# Mutating a helical minibinder against an HPt domain

The binder covers a mostly helical surface on an HPt domain-containing protein from Bacteroidota. Leucine, valine and methionine side chains form a nonpolar strip there, with acidic residues along one side and a helix bearing small residues and lysines along the other. The 75-residue binder meets this surface with two helices and the loop between them.

Target sequence: MEHYKHINVELLNEVVDGSKELIRDLAEMFFNQAPIFSLQLDELNSKKDFVALGKLAHKIKGSVSTLGMDKIASKMKELETIAKQGLDQEKYPELIQYFKTTSKDAMVELNDLLKRL

Starting binder: SEEEDEALARLRRRLERLARIIRRLRESSESPPSPSGVDPDDRIEALKEFMVYLVEKNPPNPEPRKAMIEAIEEL

In silico complex, binder last:
Amino acid sequence: MEHYKHINVELLNEVVDGSKELIRDLAEMFFNQAPIFSLQLDELNSKKDFVALGKLAHKIKGSVSTLGMDKIASKMKELETIAKQGLDQEKYPELIQYFKTTSKDAMVELNDLLKRL
Amino acid sequence: SEEEDEALARLRRRLERLARIIRRLRESSESPPSPSGVDPDDRIEALKEFMVYLVEKNPPNPEPRKAMIEAIEEL
């Protein structure tokens, strides 16, 4: 069994019921989405559209949780919570940077997982 | 065409599998909470978005497409 820093493989297999084809499709969706999420997070924060920032964090949280990326989901839950209230705005850049950096690391792990399917 | 029919059948099987997963998540009151704190409803929402993604990446003819999207919305 593969042991990854960012991907809980047991959880991912539970979500897709062991379907290798669904894992490939889900990974493909995330590869397409993650760069777009990164740009949108920066844009919404720079525009101070914190309601939309919180909604995007909510969407990202759900998406990464289906891939077993618990640490990223936890950080996006934090961002969702504080952005919806306009609180702790000084934390938004670091939470966004965490997503940008860590999602790239997770994509490297996800690609390695796809090679082993 | 034969090729289009096979693609549609493959898409239907994938959607049916995901729908079973969603129903299982809704029925389980004993699912352990995610360490991230993401509840089952958020995961179901993301799975429904994934199902829409699958339909839209190579969409079938308009009538099957519309029926599939409507069924996903009802999950």
């Amino acid at each position: 069994m593969e042991h990854y820093k960012h991907i809980n493989v047991e959880l991912l297999n539970e979500v897709v019921d062991g379907s290798k084809e669904l894992i490939r499709d889900l990974a493909e969706m995330f590869f397409n989405q993650a760069p777009i999420f990164s740009l949108q997070l920066d844009e919404l924060n720079s525009k101070k559209d914190f309601v939309a920032l919180g909604k995007l964090a909510h969407k990202i949280k759900g998406s990464v949780s289906t891939l077993g990326m618990d640490k990223i989901a936890s950080k996006m839950k934090e961002l969702e919570t504080i952005a919806k209230q306009g609180l702790d705005q000084e934390k938004y850049p670091e939470l966004i940077q965490y997503f940008k950096t860590t999602s790239k690391d997770a994509m490297v792990e996800l690609n390695d997982l796809l090679k082993r399917l | 065409s034969e090729e289009e029919d096979e693609a549609l059948a493959r898409l239907r099987r994938r959607l049916e599998r995901l729908a079973r997963i969603i129903r299982r998540l809704r029925e389980s009151s004993e699912s352990p909470p995610s360490p991230s704190g993401v509840d089952p409803d958020d995961r179901i929402e993301a799975l429904k978005e994934f199902m829409v993604y699958l339909v839209e990446k190579n969409p079938p003819n308009p009538e099957p497409r519309k029926a599939m999207i409507e069924a996903i919305e009802e999950l």

All structures here are computed, and every binding outcome is inferred from them rather than measured. Each mutant is compared with its parent, the best design so far. Target residues are marked as such, and all others are the binder's.

## Mutant 1

Leu18 in helix 1 rests on target Leu22, and Arg43 in helix 2 grazes target Leu11, Val15, Ser65 and Thr66. What do L18H and R43N do?

Result: The mutant is predicted to bind worse. His18 and Asn43 hydrogen-bond to target Asp25 and Ser65, respectively, but the binder shifts and Arg17 leaves target Asp17. The new bonds may not repay the cost of burying polar groups.

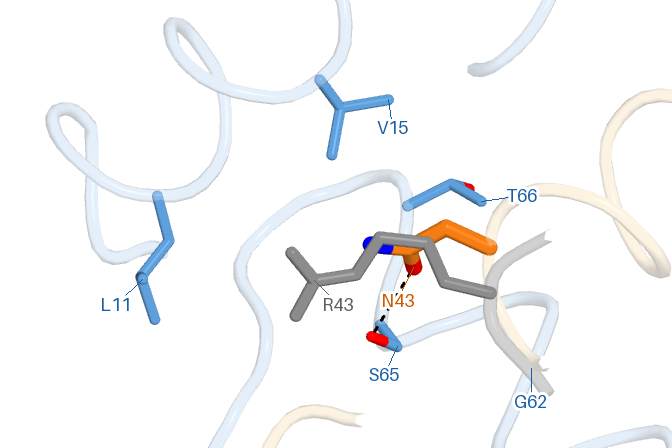
R43N near target Val15, Ser65 and Thr66, with the old side chain gray, the new one orange and target residues blue. Throughout, dashed lines are the polar contacts of just the one model drawn; a bond that most other predictions lack is treated as absent in the text.

## Mutant 2

Arg17 pairs with target Asp17, and Glu45 hydrogen-bonds to target His58. Leu18 and Phe50 share target Leu22. How does R17P/L18F/E45Q/F50L fare?

Result: The set is computed to be unfavorable. Phe18 adds contact with target Asp25, but both polar links vanish and Leu50 falls short of target Leu22. Proline may also strain helix 1.

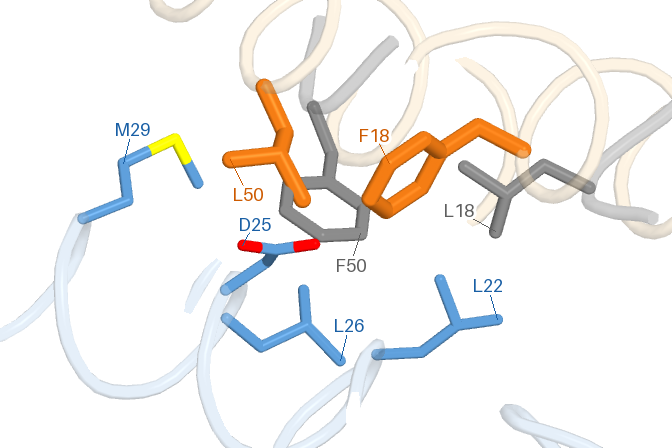
F50L and L18F beside target Leu22, Asp25, Leu26 and Met29.

## Mutant 3

Arg17 pairs with target Asp17, and Lys57 with target Asp25 and Glu28. Pro35 touches target Asp70, and Leu54 target Asp25. What follows from R17M, P35F, L54A and K57W?

Result: Predicted binding is far worse. Met17 keeps only target Leu22, and the other three make no lasting contact. Losing several salt bridges to the acidic edge probably contributes.

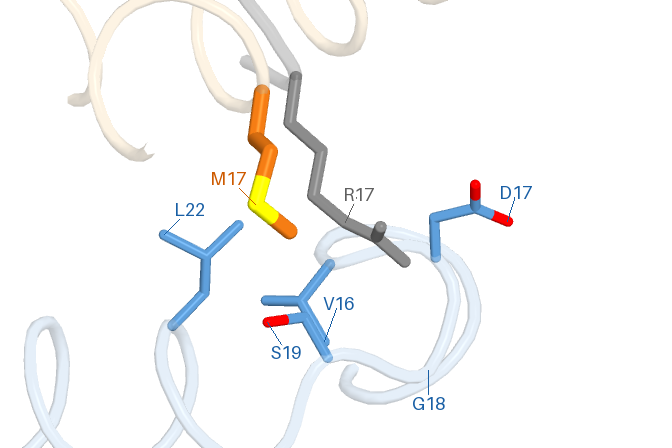
R17M near target Asp17, Ser19 and Leu22.

## Mutant 4

In helix 2, Leu47 lies against target Thr66 and Leu54 against target Asp25. What is the effect of L47E with L54A?

Result: The pair is computed to be highly unfavorable, and the binder cannot be placed reliably. Plausibly, glutamate puts a charge where water is scarce while alanine removes packing.

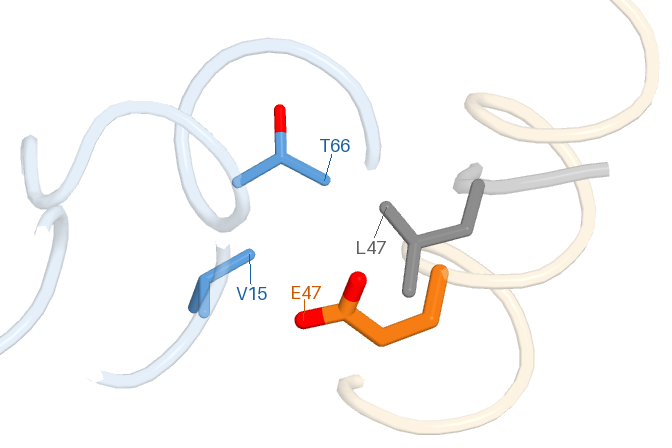
L47E with target Val15 and Thr66.

## Mutant 5

Glu49 brushes target Lys59 and Ser63, while Phe50 covers target Leu22, Asp25, Leu26 and Met29. How do E49M and F50Y compare?

Result: This mutant is predicted to bind far worse. Met49 leans on target Lys59, Tyr50 loses target Leu22, and Arg17 parts from target Asp17. Removing an acid near lysine and adding a hydroxyl near nonpolar groups could both be costly.

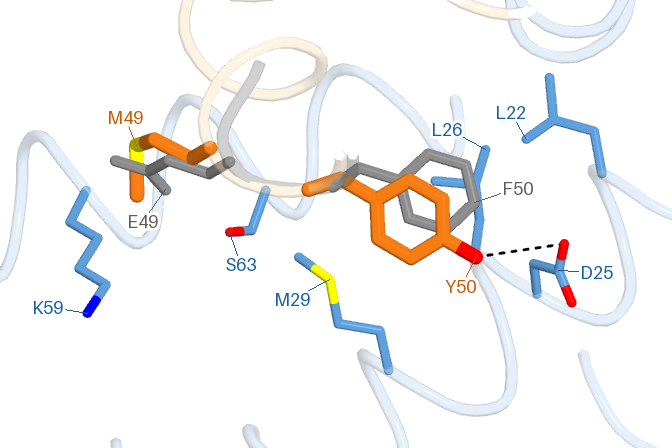
F50Y and E49M near target Leu22, Leu26, Met29 and Lys59.

## Mutant 6

Leu18 and Phe50 meet target Leu22, Ser36 in the loop touches target Asp70, and Glu45 bonds to target His58. What happens with L18I, S36W, E45Q and F50I?

Result: The combination is computed to be unfavorable. Ile18 and Trp36 keep their partners, but Gln45 loses its bond and Ile50 misses target Leu22. The two β-branched isoleucines may also suit helices less well.

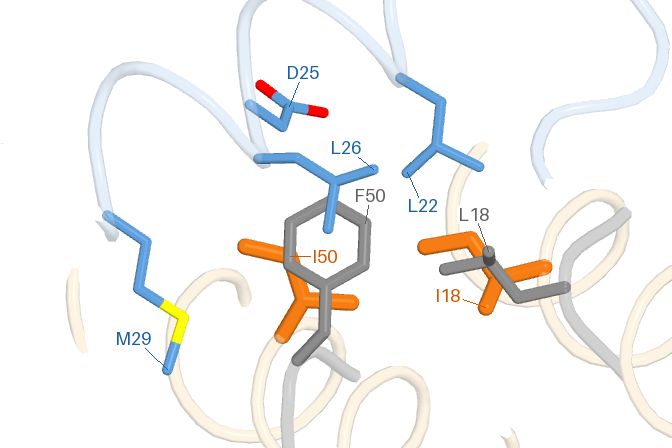
F50I and L18I beside target Leu22, Asp25, Leu26 and Met29.

## Mutant 7

Arg24, the Gly37 backbone, Glu45 and Tyr53 make polar links to target Asp17, Lys77, His58 and Glu28, respectively. How does R24H/G37E/E45Q/Y53R perform?

Result: It is predicted to bind much worse, with no dependable bound arrangement. Disturbing four links together may be too much, though no single mutation can be blamed.

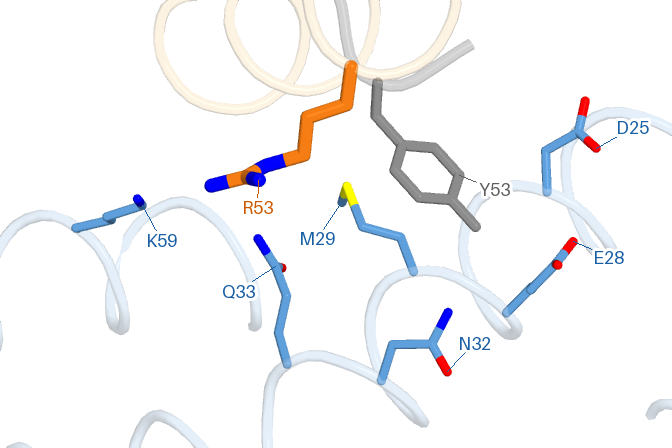
Y53R near target Glu28, Met29 and Asn32.

## Mutant 8

Arg17 holds both the side chain and the backbone of target Asp17, whereas Ser34 has no regular partner. What do R17H and S34Y change?

Result: Predicted binding is about the same, and the parent is kept. His17 bonds to the backbone of target Val16 and touches target Asp17 and Leu22, while Tyr34 stays free. The Arg17 salt bridge appears replaceable.

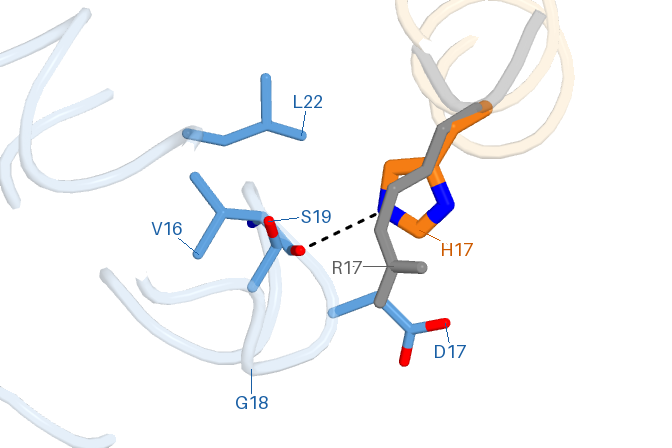
R17H beside target Val16, Asp17 and Leu22.

## Mutant 9

Leu18 and Phe50 contact target Leu22, Glu45 bonds to target His58, and Glu49 skims target Lys59. What comes of L18V, E45A, E49L and F50Y?

Result: The mutant is predicted to bind worse. Tyr50 hydrogen-bonds to target Asp25 and Leu49 meets target Lys59, but Val18 hardly reaches its partner and Ala45 has none. The losses apparently outweigh the gains.

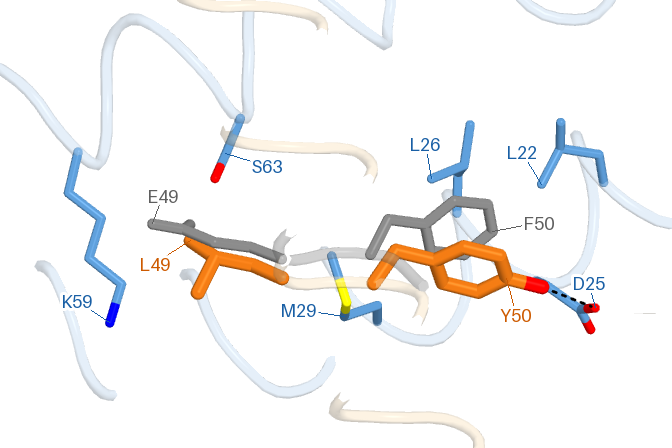
F50Y and E49L near target Leu22, Asp25, Met29 and Lys59.

## Mutant 10

Ala46 sits against target Gly62, and one turn along, Phe50 spans target Leu22, Asp25, Leu26 and Met29. What do A46G and F50A do?

Result: The mutant is predicted to bind better and becomes the parent. Both positions now touch the target only lightly, while Asp42 presses on target Lys61 and Arg43 engages target Glu14 and Ser65. Arg17 loses its salt bridge. Less bulk may let helix 2 seat better, though neither mutation is tested alone.

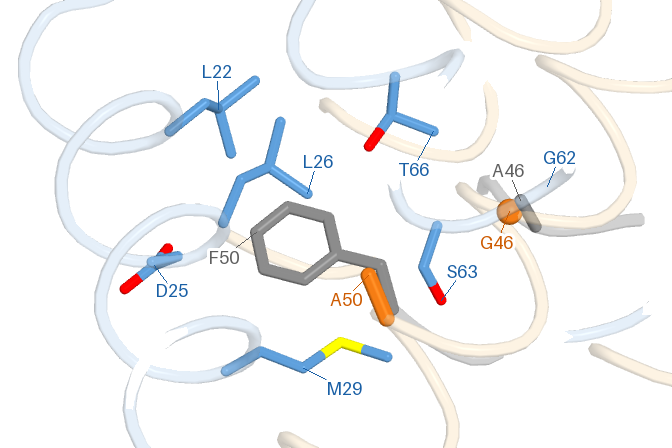
F50A and A46G facing target Leu26, Met29, Gly62 and Thr66.

## Mutant 11

Now Arg17 touches target Ser19 and Leu22, Arg24 grazes target Asp17, Val38 grazes target Leu11, and Asp42 pairs with target Lys61. How does R17G/R24P/V38T/D42R fare?

Result: It is computed to be strongly unfavorable, and no trustworthy complex emerges. Arg42 probably repels target Lys61, while glycine and proline may destabilize helix 1.

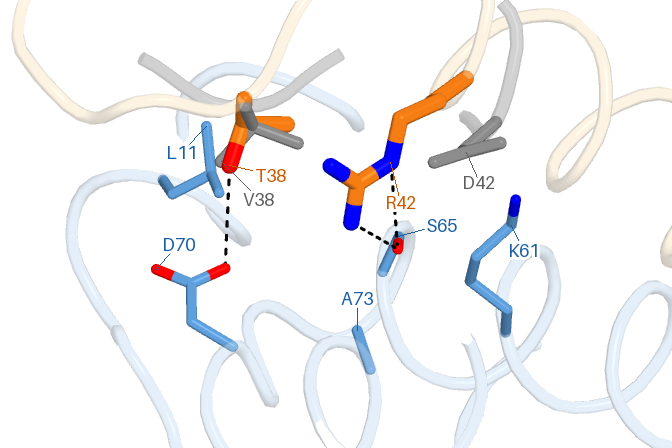
D42R and V38T near target Leu11, Lys61 and Ser65.

## Mutant 12

Arg17 rests on target Ser19 and Leu22. Arg24, Gly46 and Glu49 lie lightly against target Asp17, Gly62 and Lys59, respectively. What follows from R17H, R24Y, G46Y and E49Q?

Result: Binding is predicted to be worse. Tyr46 reaches target Leu26, Met29, Gly62, Ser63 and Thr66, but Tyr24 is unengaged and Arg43 loses target Glu14 and Ser65. Despite its broad contact, the ring at 46 may prop helix 2 away.

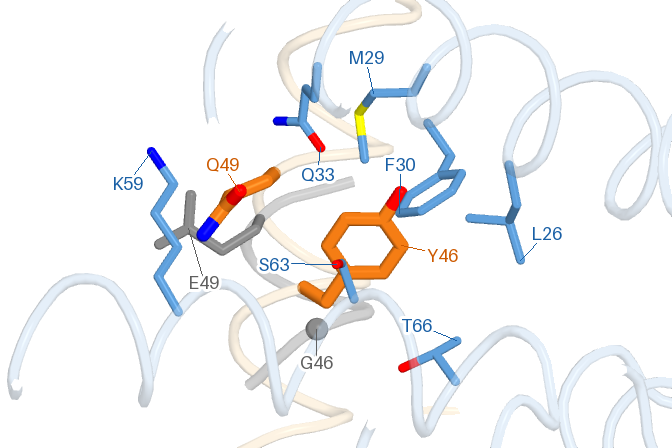
G46Y and E49Q among target Leu26, Met29, Lys59 and Thr66.

## Mutant 13

Arg14 forms salt bridges with target Glu21 and Asp25, and Lys57 with target Glu28. What is the effect of R14H with K57N?

Result: The pair is computed to be unfavorable. His14 still touches both acids and hydrogen-bonds to target Glu21, but Asn57 loses contact. The acidic edge seems to prefer long, positive side chains.

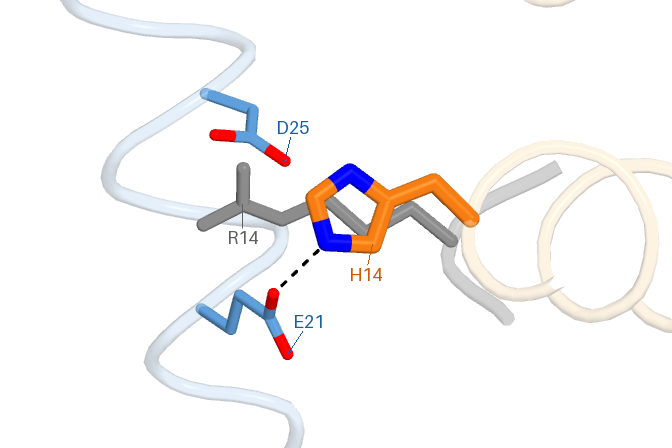
R14H with target Glu21 and Asp25.

## Mutant 14

Ala50 just reaches target Leu26 and Met29, and Lys57 pairs with target Glu28. What happens with A50P and K57Y?

Result: The mutant is predicted to bind far worse, and its placement is uncertain. Proline likely distorts helix 2, and tyrosine cannot supply lysine's charge.

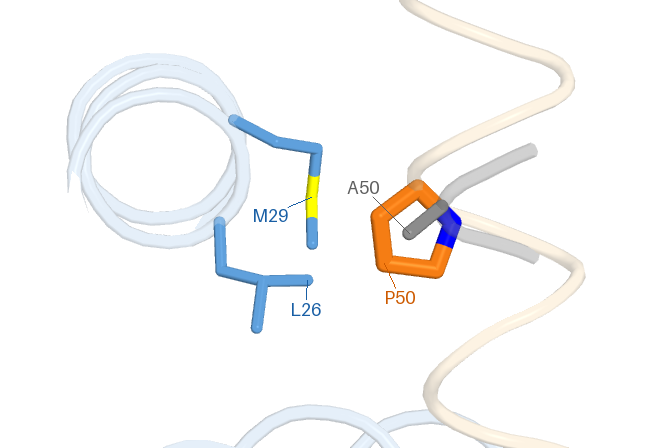
A50P beside target Leu26 and Met29.

## Mutant 15

Ser34 is free, Val38 grazes target Leu11, and Glu49 grazes target Met29 and Lys59. Arg43 pairs with target Glu14 and lies on target Val15 and Ser65. How do S34I, V38P, R43L and E49D compare?

Result: The set is computed to be favorable, and all four mutations pass into the new parent. Ile34 and Pro38 both settle on target Leu11, Leu43 covers target Val15, Ser65 and Thr66, and Asp49 forms a salt bridge with target Lys59. Added nonpolar burial and the new charge pair may share the credit.

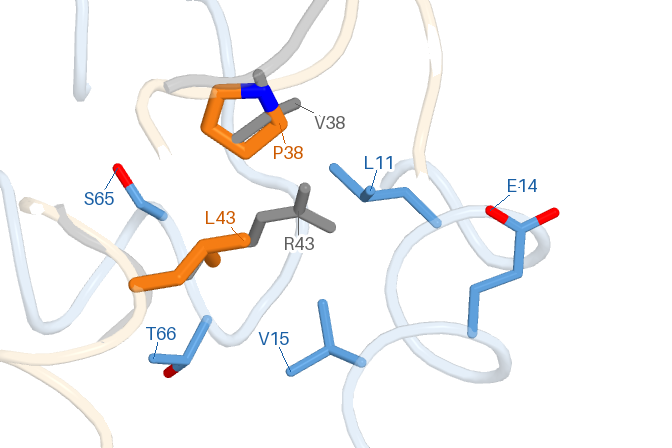
R43L and V38P near target Leu11, Val15, Ser65 and Thr66.

## Mutant 16

Glu27 in helix 1 has no stable contact. Tyr53 lies over target Glu28 and Met29 and hydrogen-bonds to target Asn32. What do E27R and Y53F do?

Result: The pair is computed to be roughly neutral and is not kept. Arg27 stays free, and Phe53 touches the same three residues, suggesting that the hydroxyl is dispensable.

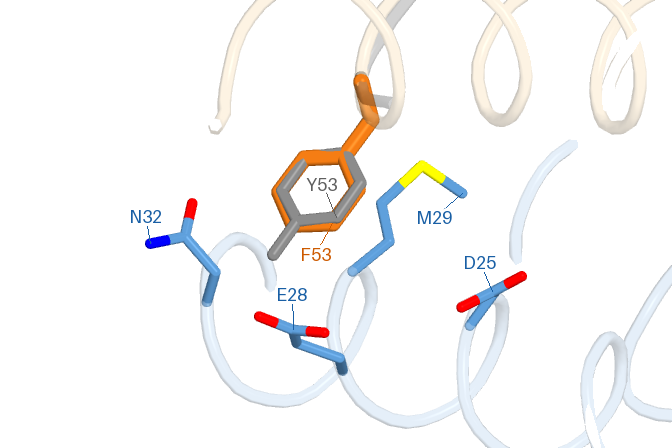
Y53F over target Glu28, Met29 and Asn32.

## Mutant 17

Gly37 has no steady partner in this parent, and Tyr53 bonds to target Asn32. What if G37R accompanies Y53F?

Result: Predicted binding is essentially unchanged, so the parent stays. Phe53 sits as before, and Arg37 pairs with target Glu14. A salt bridge from a loop may barely repay the lost hydration and mobility.

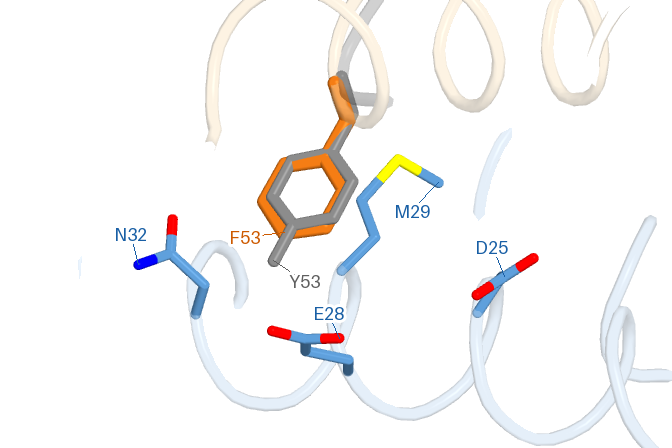
Y53F with target Asp25, Glu28, Met29 and Asn32.

## Mutant 18

Arg17 contacts target Ser19 and Leu22, and Asp42 pairs with target Lys61. How do R17K and D42E fare?

Result: The mutant is predicted to bind about as well as the parent, which is retained. Lys17 keeps target Leu22, and Glu42 keeps the salt bridge while adding a hydrogen bond to target Ser65. Charge at 42 seems to matter more than length.

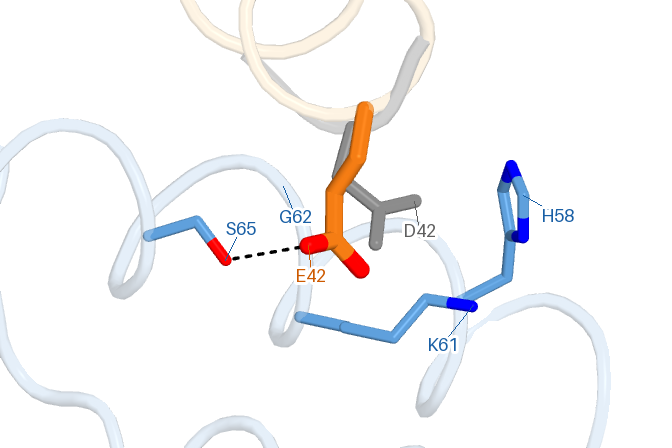
D42E beside target Lys61 and Ser65.

## Mutant 19

Arg14 bridges target Glu21 and Asp25, Ile34 touches target Leu11, and Leu43 and Leu47 share target Val15 and Thr66. What comes of R14I, I34S, L43K and L47I?

Result: Binding is predicted to be much worse. Ile14 cannot form salt bridges, Ser34 disengages, and Ile47 keeps only target Val15. Lys43 leaves target Val15 and Thr66 to pair with target Glu14. Although Arg10 picks up target Glu21, the combined losses probably dominate.

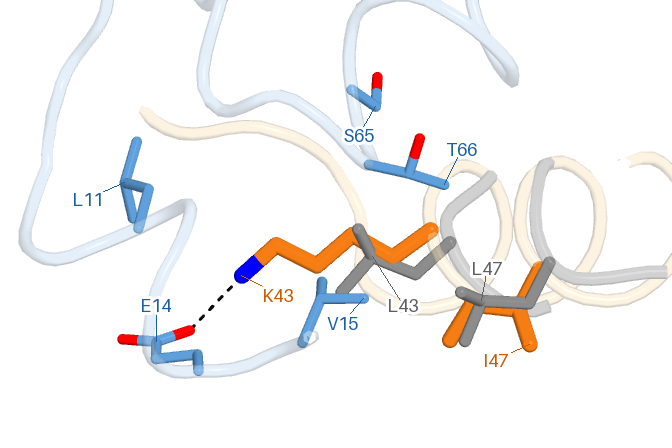
L43K and L47I near target Glu14, Val15 and Thr66.

## The final design

The best design is mutant 15, which carries S34I, V38P, R43L, A46G, E49D and F50A. It is predicted to bind far better than the starting binder, and its interface is modelled with confidence.

Final binder: SEEEDEALARLRRRLERLARIIRRLRESSESPPIPSGPDPDDLIEGLKDAMVYLVEKNPPNPEPRKAMIEAIEEL

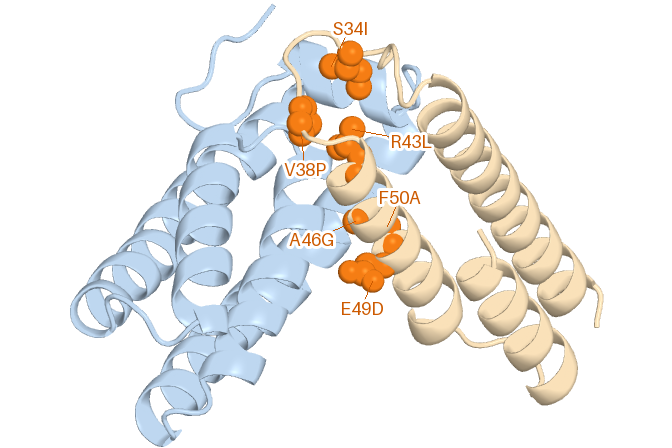
The final complex, with the target pale blue, the binder pale orange and side chains that differ from the start as orange spheres.

## What this target wants

Because the mutations come in groups, preferences at single positions are inferences. Along the nonpolar strip, the predictions favor hydrophobic cover: Ile34 and Pro38 on target Leu11, Leu43 and Leu47 on target Val15 and Thr66, Ile21 on target Val15 and Val16, and Leu18 on target Leu22. They favor small residues together at 46 and 50, where helix 2 faces target Gly62 and Met29. Either tyrosine or phenylalanine serves at 53.

Around the edges, they favor complementary charge. Arg14 and Lys57 face target Glu21, Asp25 and Glu28, while acids at 42 and 49 face target Lys61 and Lys59. Position 17 tolerates histidine or lysine.

The predictions disfavor designs that put proline within a helix, a bulky ring at 46, an acid at 47 or a positive charge at 42, and those that strip positive residues from opposite the acidic edge. An extra hydrogen bond or salt bridge does not by itself ensure better predicted binding.